User: The target is a ChsH2 C-terminal OB-fold domain-containing protein from Clostridiaceae: MNKKGEIFTYTIINVASEEFQDKVPYMVAVVKQGENKIFTRIDNYEEGKEVKIGMEVEFSRIDENGSKLYKFI

The starting binder is an antibody Fv: VH: QVQLQQPGAELVKPGASVKVSCKASGYDIIWIYLYWVKQRPGQGLEWIGRIIAVLDEINYNQKFKGKATLTVDKSSSTAYMQLSSLTSEDSAVYYCAISFDPGSGYLDYWGQGTSVTVSS VL: DIVMTQSQKFMSTSVGDRVSVTCKASQNIGSLLAWYQQKPGQSPKALIYSASNRYSGVPDRFTGSGSGTDFTLTISNVQSEDLAEYFCQQALSLPLTFGAGTKLELK

Predicted starting complex, target first:
């Protein structure tokens, strides 16, 4: 089974440098798994999704940069 | 607009300390990876350390442990680097730089740099 | 530490030329490599991430290629504003490490 966690805190990034502006908007979050906290991007965030602290997430994939991404269940 | 604002220059005496600021505007420093990099004239670039403010985590290059101390003021969106026991080897331009994607080691955007000159 | 080697410290070129700047990693880093451009008196500017991906606003005459240990930044149709120093950087592990730089000069 994929490891599960919950949204501990988050933000939606809407503004970045000009060099990074083609990547906004995106969601980043601290995911809590027991005592562990993982700061990561949420892979399946879509504009307009209502997000709340405590929502369940699970491991999604490893991206091209080697980062572990999480997604809403 | 996203900006990283650093003071332009610092002139300091050997044996003293200096504290270089890096103020982020246009976004909140808590949600980014912030890096410090040293560049001496005619030399390459050296990574000093990284701040992950949302996790209260700081990672140092072992070469700079004891030389550099990184801190962050979340309320003012400002990162600081203090260099202690200054010698001529510390004369350099110091950059803050940020990565917008968590876990990425790419330095997406760089401050203008602070020129630190250590002179007797 | 992963050592990044740019064997060419200087390269001479002319406007309109095609040049290639090379970078070699001391171990396999996959595609976890960035390229930066630094003009005199300026801070570095990010050009390429993940070996081959251009940042927004970077002209398409800049092309990154390679994987594993051998990487290349190719500048086609060199313009006068491309005369700068170019650094590679590995993003696989801490400490982050950079190549020593390659200065592109006019003939």
């Amino acid at each position: 089974m994929n490891k599960k966690g919950e949204i501990f805190t988050y933000t939606i990034i809407n503004v970045a440098s000009e060099e990074f502006q083609d990547k906004v908007p995106y969601m980043v979050a601290v995911v809590k798994q027991g005592e562990n906290k993982i700061f990561t991007r949420i892979d399946n965030y879509e504009e307009g999704k209502e997000v709340k602290i405590g929502m369940e997430v699970e491991f999604s994939r490893i991206d091209e940069n080697g980062s572990k991404l999480y997604k809403f269940i | 607009q996203v900006q990283l604002q650093q003071p332009g220059a610092e002139l300091v005496k050997p044996g003293a300390s200096v504290k270089v600021s890096c103020k982020a505007s246009g976004y909140d420093i808590i949600w980014i990876y912030l890096y410090w990099v040293k560049q001496r004239p005619g030399q390459g670039l050296e990574w000093i350390g990284r701040i992950i403010a949302v996790l209260d985590e700081i990672n140092y290059n072992q070469k700079f442990k004891g030389k550099a101390t990184l801190t962050v003021d979340k309320s003012s969106s400002t990162a600081y680097m203090q260099l202690s026991s200054l010698t001529s080897e510390d004369s350099a331009v110091y950059y803050c730089a940020i990565s917008f994607d968590p876990g990425s080691g790419y330095l997406d955007y760089w401050g203008q740099g602070t020129s630190v000159t250590v002179s007797s | 530490d992963i050592v990044m080697t740019q064997s060419q410290k200087f390269m001479s070129t002319s406007v309109g030329d095609r040049v290639s700047v090379t970078c070699k990693a001391s171990q396999n880093i996959g595609s976890l490599l960035a390229w930066y451009q630094q003009k005199p008196g300026q801070s570095p500017k990010a050009l390429i991430y993940s070996a081959s991906n251009r940042y927004s606003g970077v002209p398409d005459r800049f092309t990154g290629s390679g994987s594993g240990t051998d990487f290349t930044l190719t500048i086609s149709n060199v313009q006068s504003e491309d005369l700068a120093e170019y650094f590679c950087q590995q993003a696989l592990s801490l400490p982050l490490t950079f190549g020593a730089g390659t200065k592109l000069e006019l003939k």

Where do they meet?

Expert: I number each chain sequentially, prefixing heavy-chain residues with H: and light-chain residues with L:, and leaving target residues bare. Structures and outcomes here come from prediction, not experiment.

CDR-H1 and CDR-H2 cover a hydrophobic strand surface around V28, V30 and F39. CDR-H3 reaches from there to F20, Y26 and R41, while the light chain meets polar loops bearing E19, K23, E64 and N65.

User: What happens with H:P102Y, H:S104H and L:Y49W?

Expert: This mutant ranks far worse than the start. H:P102 rests against V28, F39 and T40, and tyrosine loses T40. Tryptophan at L:49 gives up a hydrogen bond to K23 and meets N65, as does the new histidine. Either loss could matter, but the edits are not separated.

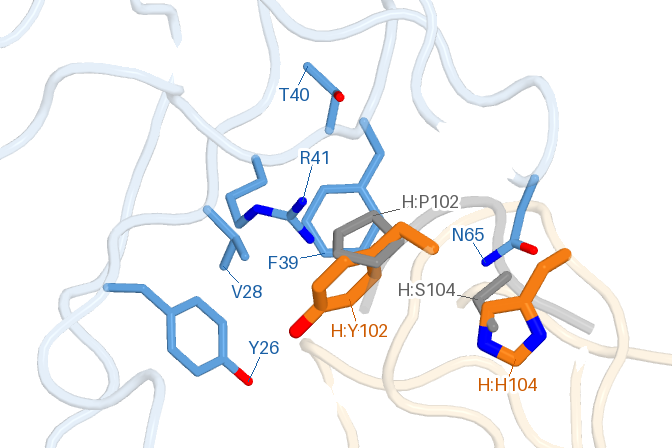
H:P102Y and H:S104H near V28, F39, T40 and N65, with old side chains gray, new ones orange and target residues blue. The close-ups each come from a single predicted structure, whose polar contacts are dashed; only those that persist from model to model count as bonds in the text.

User: And H:D101L, H:Y106I and H:Y109F?

Expert: Predicted binding is stronger, making this the best design so far. H:D101 forms a salt bridge with R41 but sits near the like charge of D63. Leucine instead nestles against F20, Y26 and R41, plausibly adding hydrophobic contact while removing repulsion. H:I106 only grazes N65, and H:F109 keeps the contact with S17. Hydrogen bonds also appear from H:G103 to S67 and L:S50 to N65.

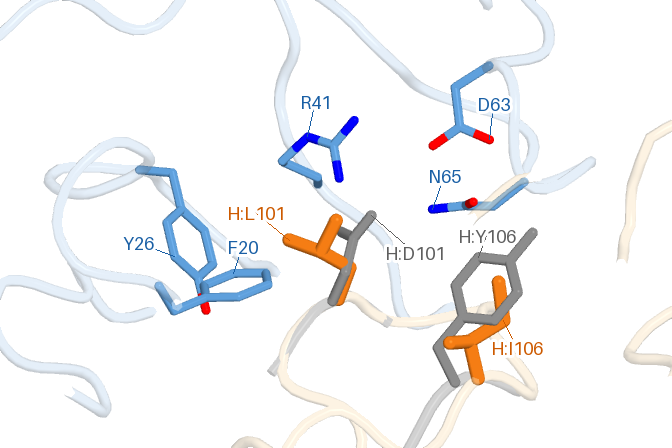
H:D101L and H:Y106I with F20, Y26, R41, D63 and N65.

User: Building on that, what about H:F100L, H:F109Y and L:S52K?

Expert: The mutant comes out behind in the prediction. Leucine at H:100 keeps F20 but loses S17 and the backbone hydrogen bond to Y26. H:Y109 also leaves S17, and L:52 has no steady target contact with either side chain. A looser hold on the S17 loop may be responsible.

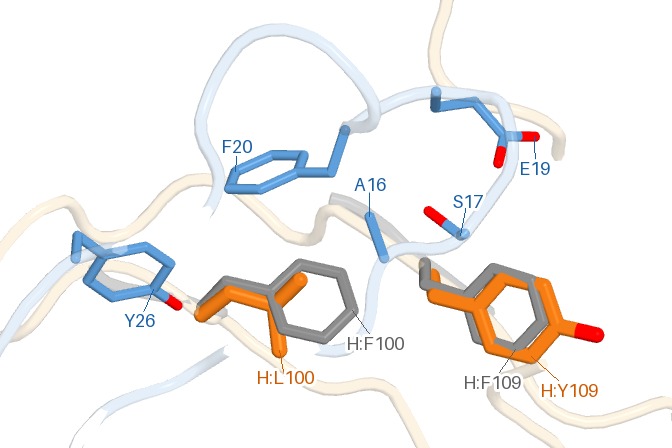
H:F100L and H:F109Y beside S17, E19, F20 and Y26.

User: How do H:I32S, H:I52L and H:I106N fare?

Expert: They rank better and are carried forward. In CDR-H3, asparagine turns a glancing contact with N65 into a hydrogen bond, a natural pairing of two amides. H:32 still skims F39, and H:52 still lies against it. Elsewhere, H:L55 gains K37 and H:S104 a backbone bond to S67, while H:W31 and H:L55 lose F39 and H:F100 its bond to Y26. The new polar contacts may outweigh those losses.

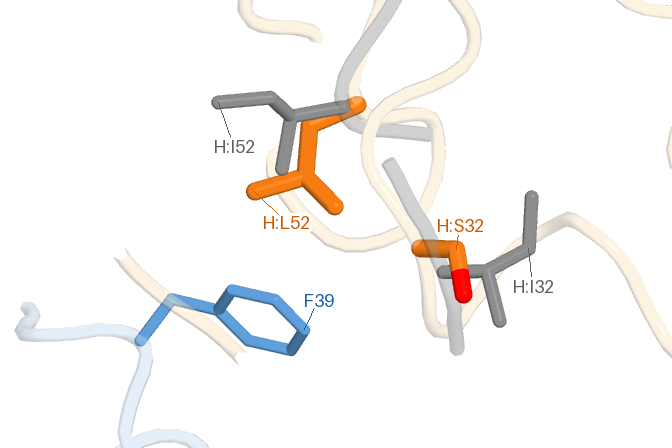
H:I52L and H:I32S around F39.

User: What about H:S99N, H:F109Y and L:S52K?

Expert: Together they are expected to hurt. Neither H:99 nor L:52 steadily touches the target before or after, and H:109 shifts from brushing E19 to resting on S17. L:S50 loses E64, but H:W31 regains F39 and H:F100 its bond to Y26. The contacts do not explain the decline.

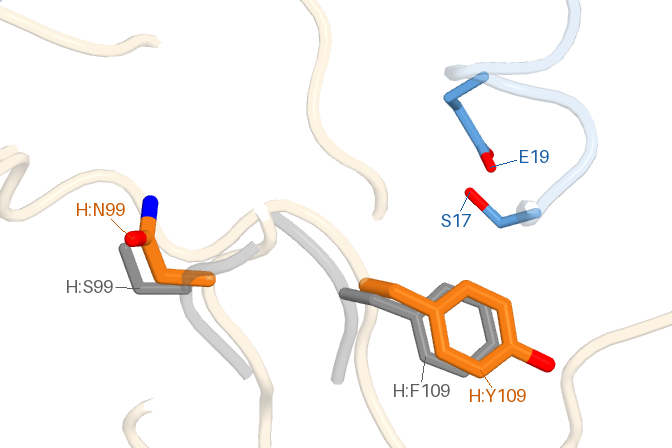
H:F109Y and H:S99N, shown with S17 and E19.

User: Suppose the edits are H:L55F, H:N106P and L:L32K?

Expert: Predicted binding is much weaker. Phenylalanine in CDR-H2 adds I38 and F39 to leucine's V30 and K37, and the lysine bonds to the E64 backbone. However, proline loses the hydrogen bond to N65, H:G103 loses its bond to S67, H:Y33 leaves F39 and H:V54 leaves V30. The larger ring may displace its neighbours, or proline may distort CDR-H3.

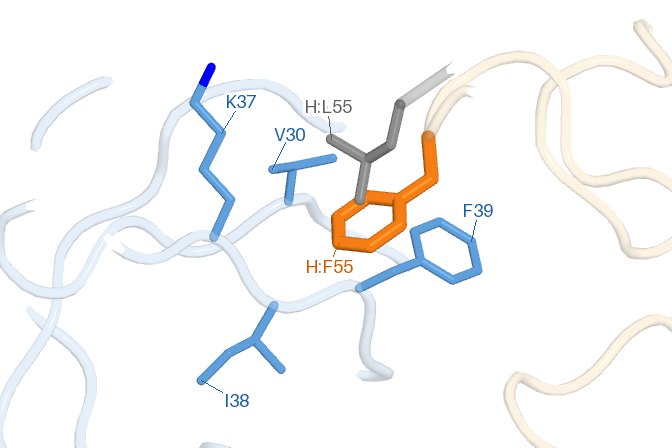
H:L55F against V30, K37, I38 and F39.

User: And H:Y33W, H:L55I and H:P102L?

Expert: This ranks far below the best design so far. Tryptophan at H:33 loses tyrosine's contact with F39, and isoleucine keeps V30 but not K37. H:L102 retains proline's contacts, yet H:G103 and H:S104 lose their backbone bonds to S67. Proline's rigid ring may help shape this loop.

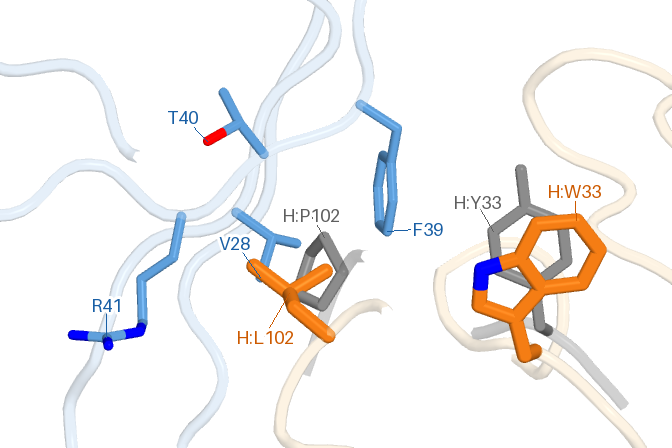
H:P102L and H:Y33W with V28, F39, T40 and R41.

User: What do H:W31Y, H:L55F and H:L101A do?

Expert: The mutant is predicted to bind far worse. It cannot be placed reliably on the target, so its contacts are unknown. Beforehand, H:W31 spans T9, Y10, T11 and V28, H:L55 meets V30 and K37, and H:L101 sits among F20, Y26 and R41. Shrinking H:31 and H:101 probably sacrifices buried surface.

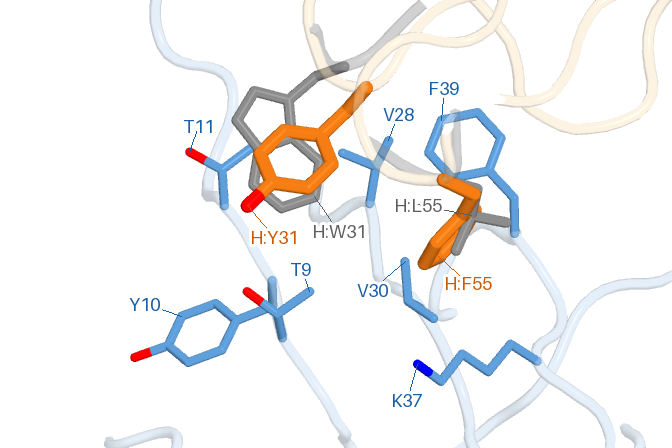
H:L55F and H:W31Y laid onto the earlier design's pose, near T9, Y10, T11, V28, V30 and K37.

User: How about H:V54T, H:L55G and H:L101G?

Expert: It falls far behind in the prediction, again without a dependable placement. Threonine brings a hydroxyl to where valine touches V30 and F39, and the glycines remove both leucine side chains. Lost hydrophobic contact and floppier loops are plausible causes.

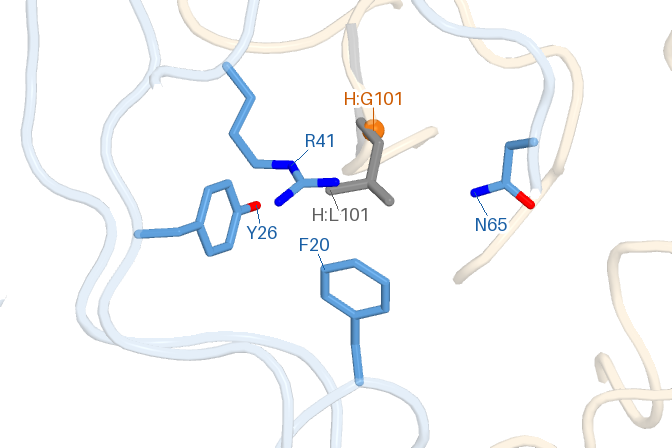
H:L101G with F20, Y26, R41 and N65.

User: What comes of H:G26P, H:N106R and L:Y55F?

Expert: That combination ranks worse. Proline makes fuller contact with V15, arginine keeps a hydrogen bond to N65 and adds a salt bridge to E19, and L:55 stays against E19. Meanwhile H:Y33 loses F39, H:L101 loses Y26 and H:S104 loses its bond to S67. The local gains may come at the expense of the wider fit.

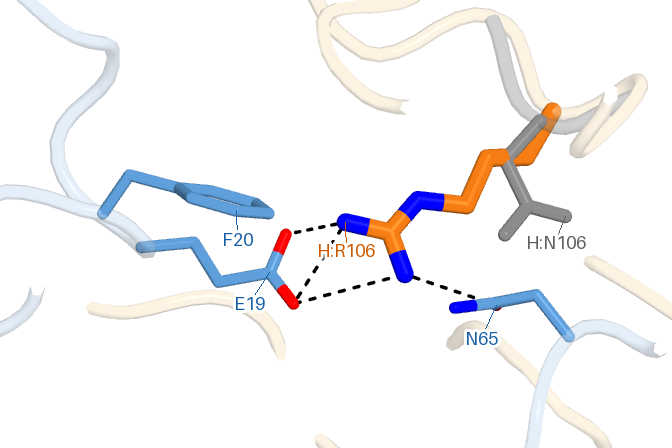
H:N106R with E19, F20 and N65.

User: And H:F100L by itself?

Expert: It is predicted to bind better and becomes the best design so far. Here phenylalanine touches only F20, whereas leucine reaches V15 too and restores the backbone bond to Y26. H:V2 gains a backbone bond to S17, H:W31 regains F39 and H:L101 reaches K23. The smaller side chain may seat more easily in this setting. The earlier mutant containing this edit ranks worse, so its companion edits or its different background probably matter.

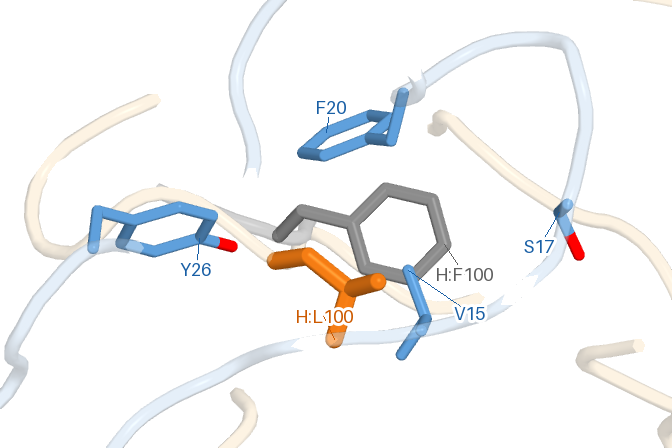
H:F100L among V15, S17, F20 and Y26.

User: From there, what about H:L52V, H:V54G and L:Y55S?

Expert: These are expected to hurt badly. Valine at H:52 scarcely reaches F39, glycine at H:54 loses F39 and only skims V30, and serine at L:55 gives up E19. All three shorten a contacting side chain, which likely leaves gaps.

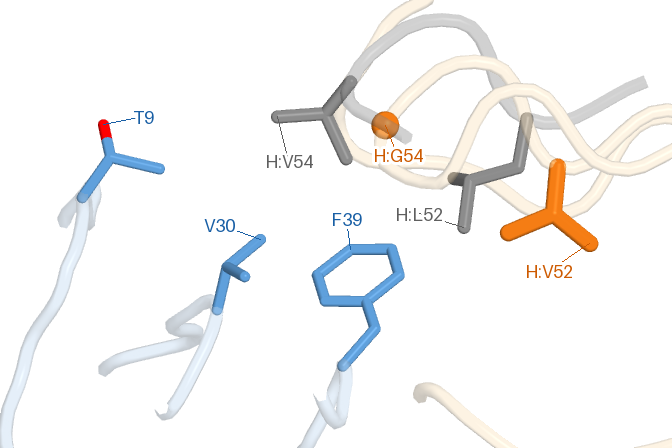
H:V54G and H:L52V near T9, V30 and F39.

User: How do H:L55R, L:L32F and L:S50F compare?

Expert: They rank far worse. Arginine bonds to the K37 backbone but abandons V30. L:F32 adds G66 to its N65 contact, while L:F50 touches E64 and N65 without serine's hydrogen bonds to them. H:W31 and H:Y33 also lose F39. Charge beside the hydrophobic patch and rings against the polar loop may both be poor matches.

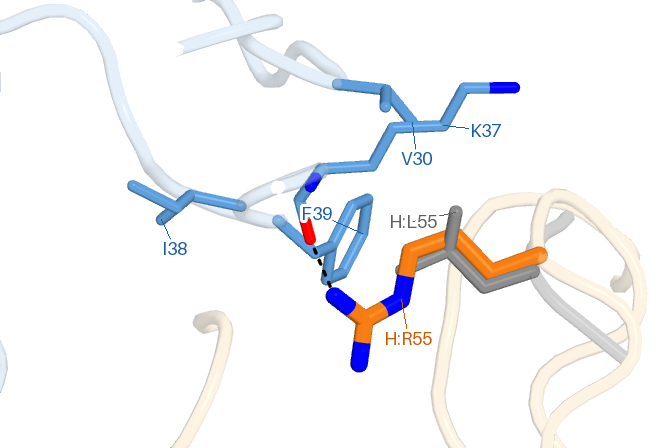
H:L55R beside V30, K37, I38 and F39.

User: What about H:L52I, H:L101N and H:N106F?

Expert: Predicted binding is weaker. H:52 keeps F39, but asparagine at H:101 loses F20 and K23 and only brushes Y26 and R41. H:F106 touches N65 without hydrogen bonding. This fits a preference for leucine at H:101 and asparagine at H:106, though neither is isolated.

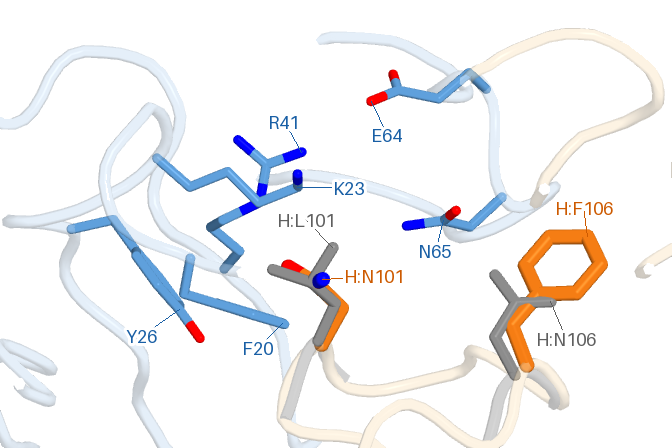
H:L101N and H:N106F with F20, K23, Y26, R41 and N65.

User: And H:G26I, H:S32Q and H:Y33F?

Expert: This CDR-H1 mutant comes out far behind in the prediction. The faint contacts of H:26 move from V15 to A16 and S17, and those of H:32 from F39 to I13, while H:F33 keeps F39. H:Y27 gains a bond to S17, but H:V2 loses its own, and both H:V2 and H:L100 leave V15. Added bulk may rearrange this edge of the interface.

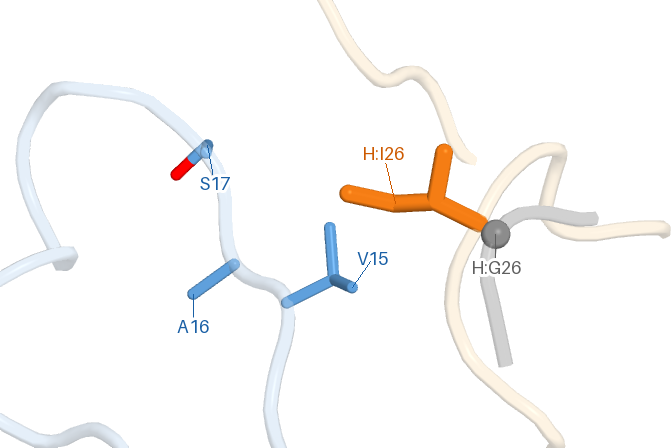
H:G26I next to V15, A16 and S17.

User: Which design is best overall?

Expert: The one carrying H:I32S, H:I52L, H:F100L, H:D101L, H:Y106N and H:Y109F relative to the start. It ranks far better than the start, and its interface is confidently predicted.

Its sequence is: VH: QVQLQQPGAELVKPGASVKVSCKASGYDIIWSYLYWVKQRPGQGLEWIGRILAVLDEINYNQKFKGKATLTVDKSSSTAYMQLSSLTSEDSAVYYCAISLLPGSGNLDFWGQGTSVTVSS VL: DIVMTQSQKFMSTSVGDRVSVTCKASQNIGSLLAWYQQKPGQSPKALIYSASNRYSGVPDRFTGSGSGTDFTLTISNVQSEDLAEYFCQQALSLPLTFGAGTKLELK

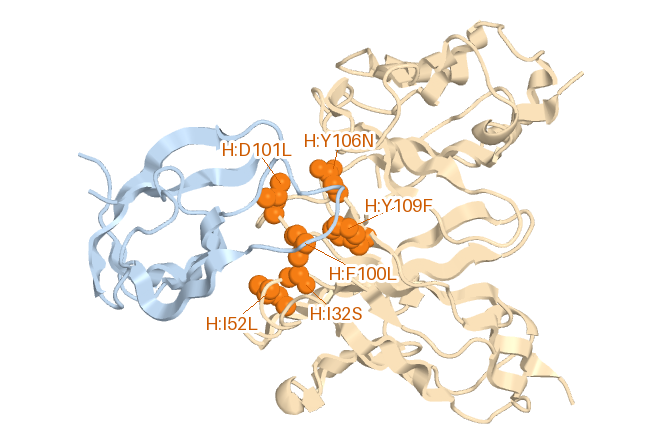
The final complex, with the target pale blue, the binder pale orange and side chains that differ from the start as orange spheres.

User: So what does this target want from a binder?

Expert: The predictions favor hydrophobic cover on the strands: H:W31 across T9 to T11 and V28, with H:Y33, H:L52, H:V54 and H:L55 around V30 and F39. In CDR-H3 they favor leucines at H:100 and H:101 around F20 and Y26, followed by H:P102 against V28 and F39. Only H:F100L is assessed alone, so the other preferences are inferred from combinations.

Around E64, N65 and S67, they favor compact hydrogen-bonding partners, namely H:N106, L:S50 and the CDR-H3 backbone, with L:Y49 and L:Y55 kept against K23 and E19. They disfavor combinations that shrink the hydrophobic contacts, put a polar residue at H:101, add bulk at H:55 or H:102, or replace the hydrogen bonds to N65 with nonpolar contact.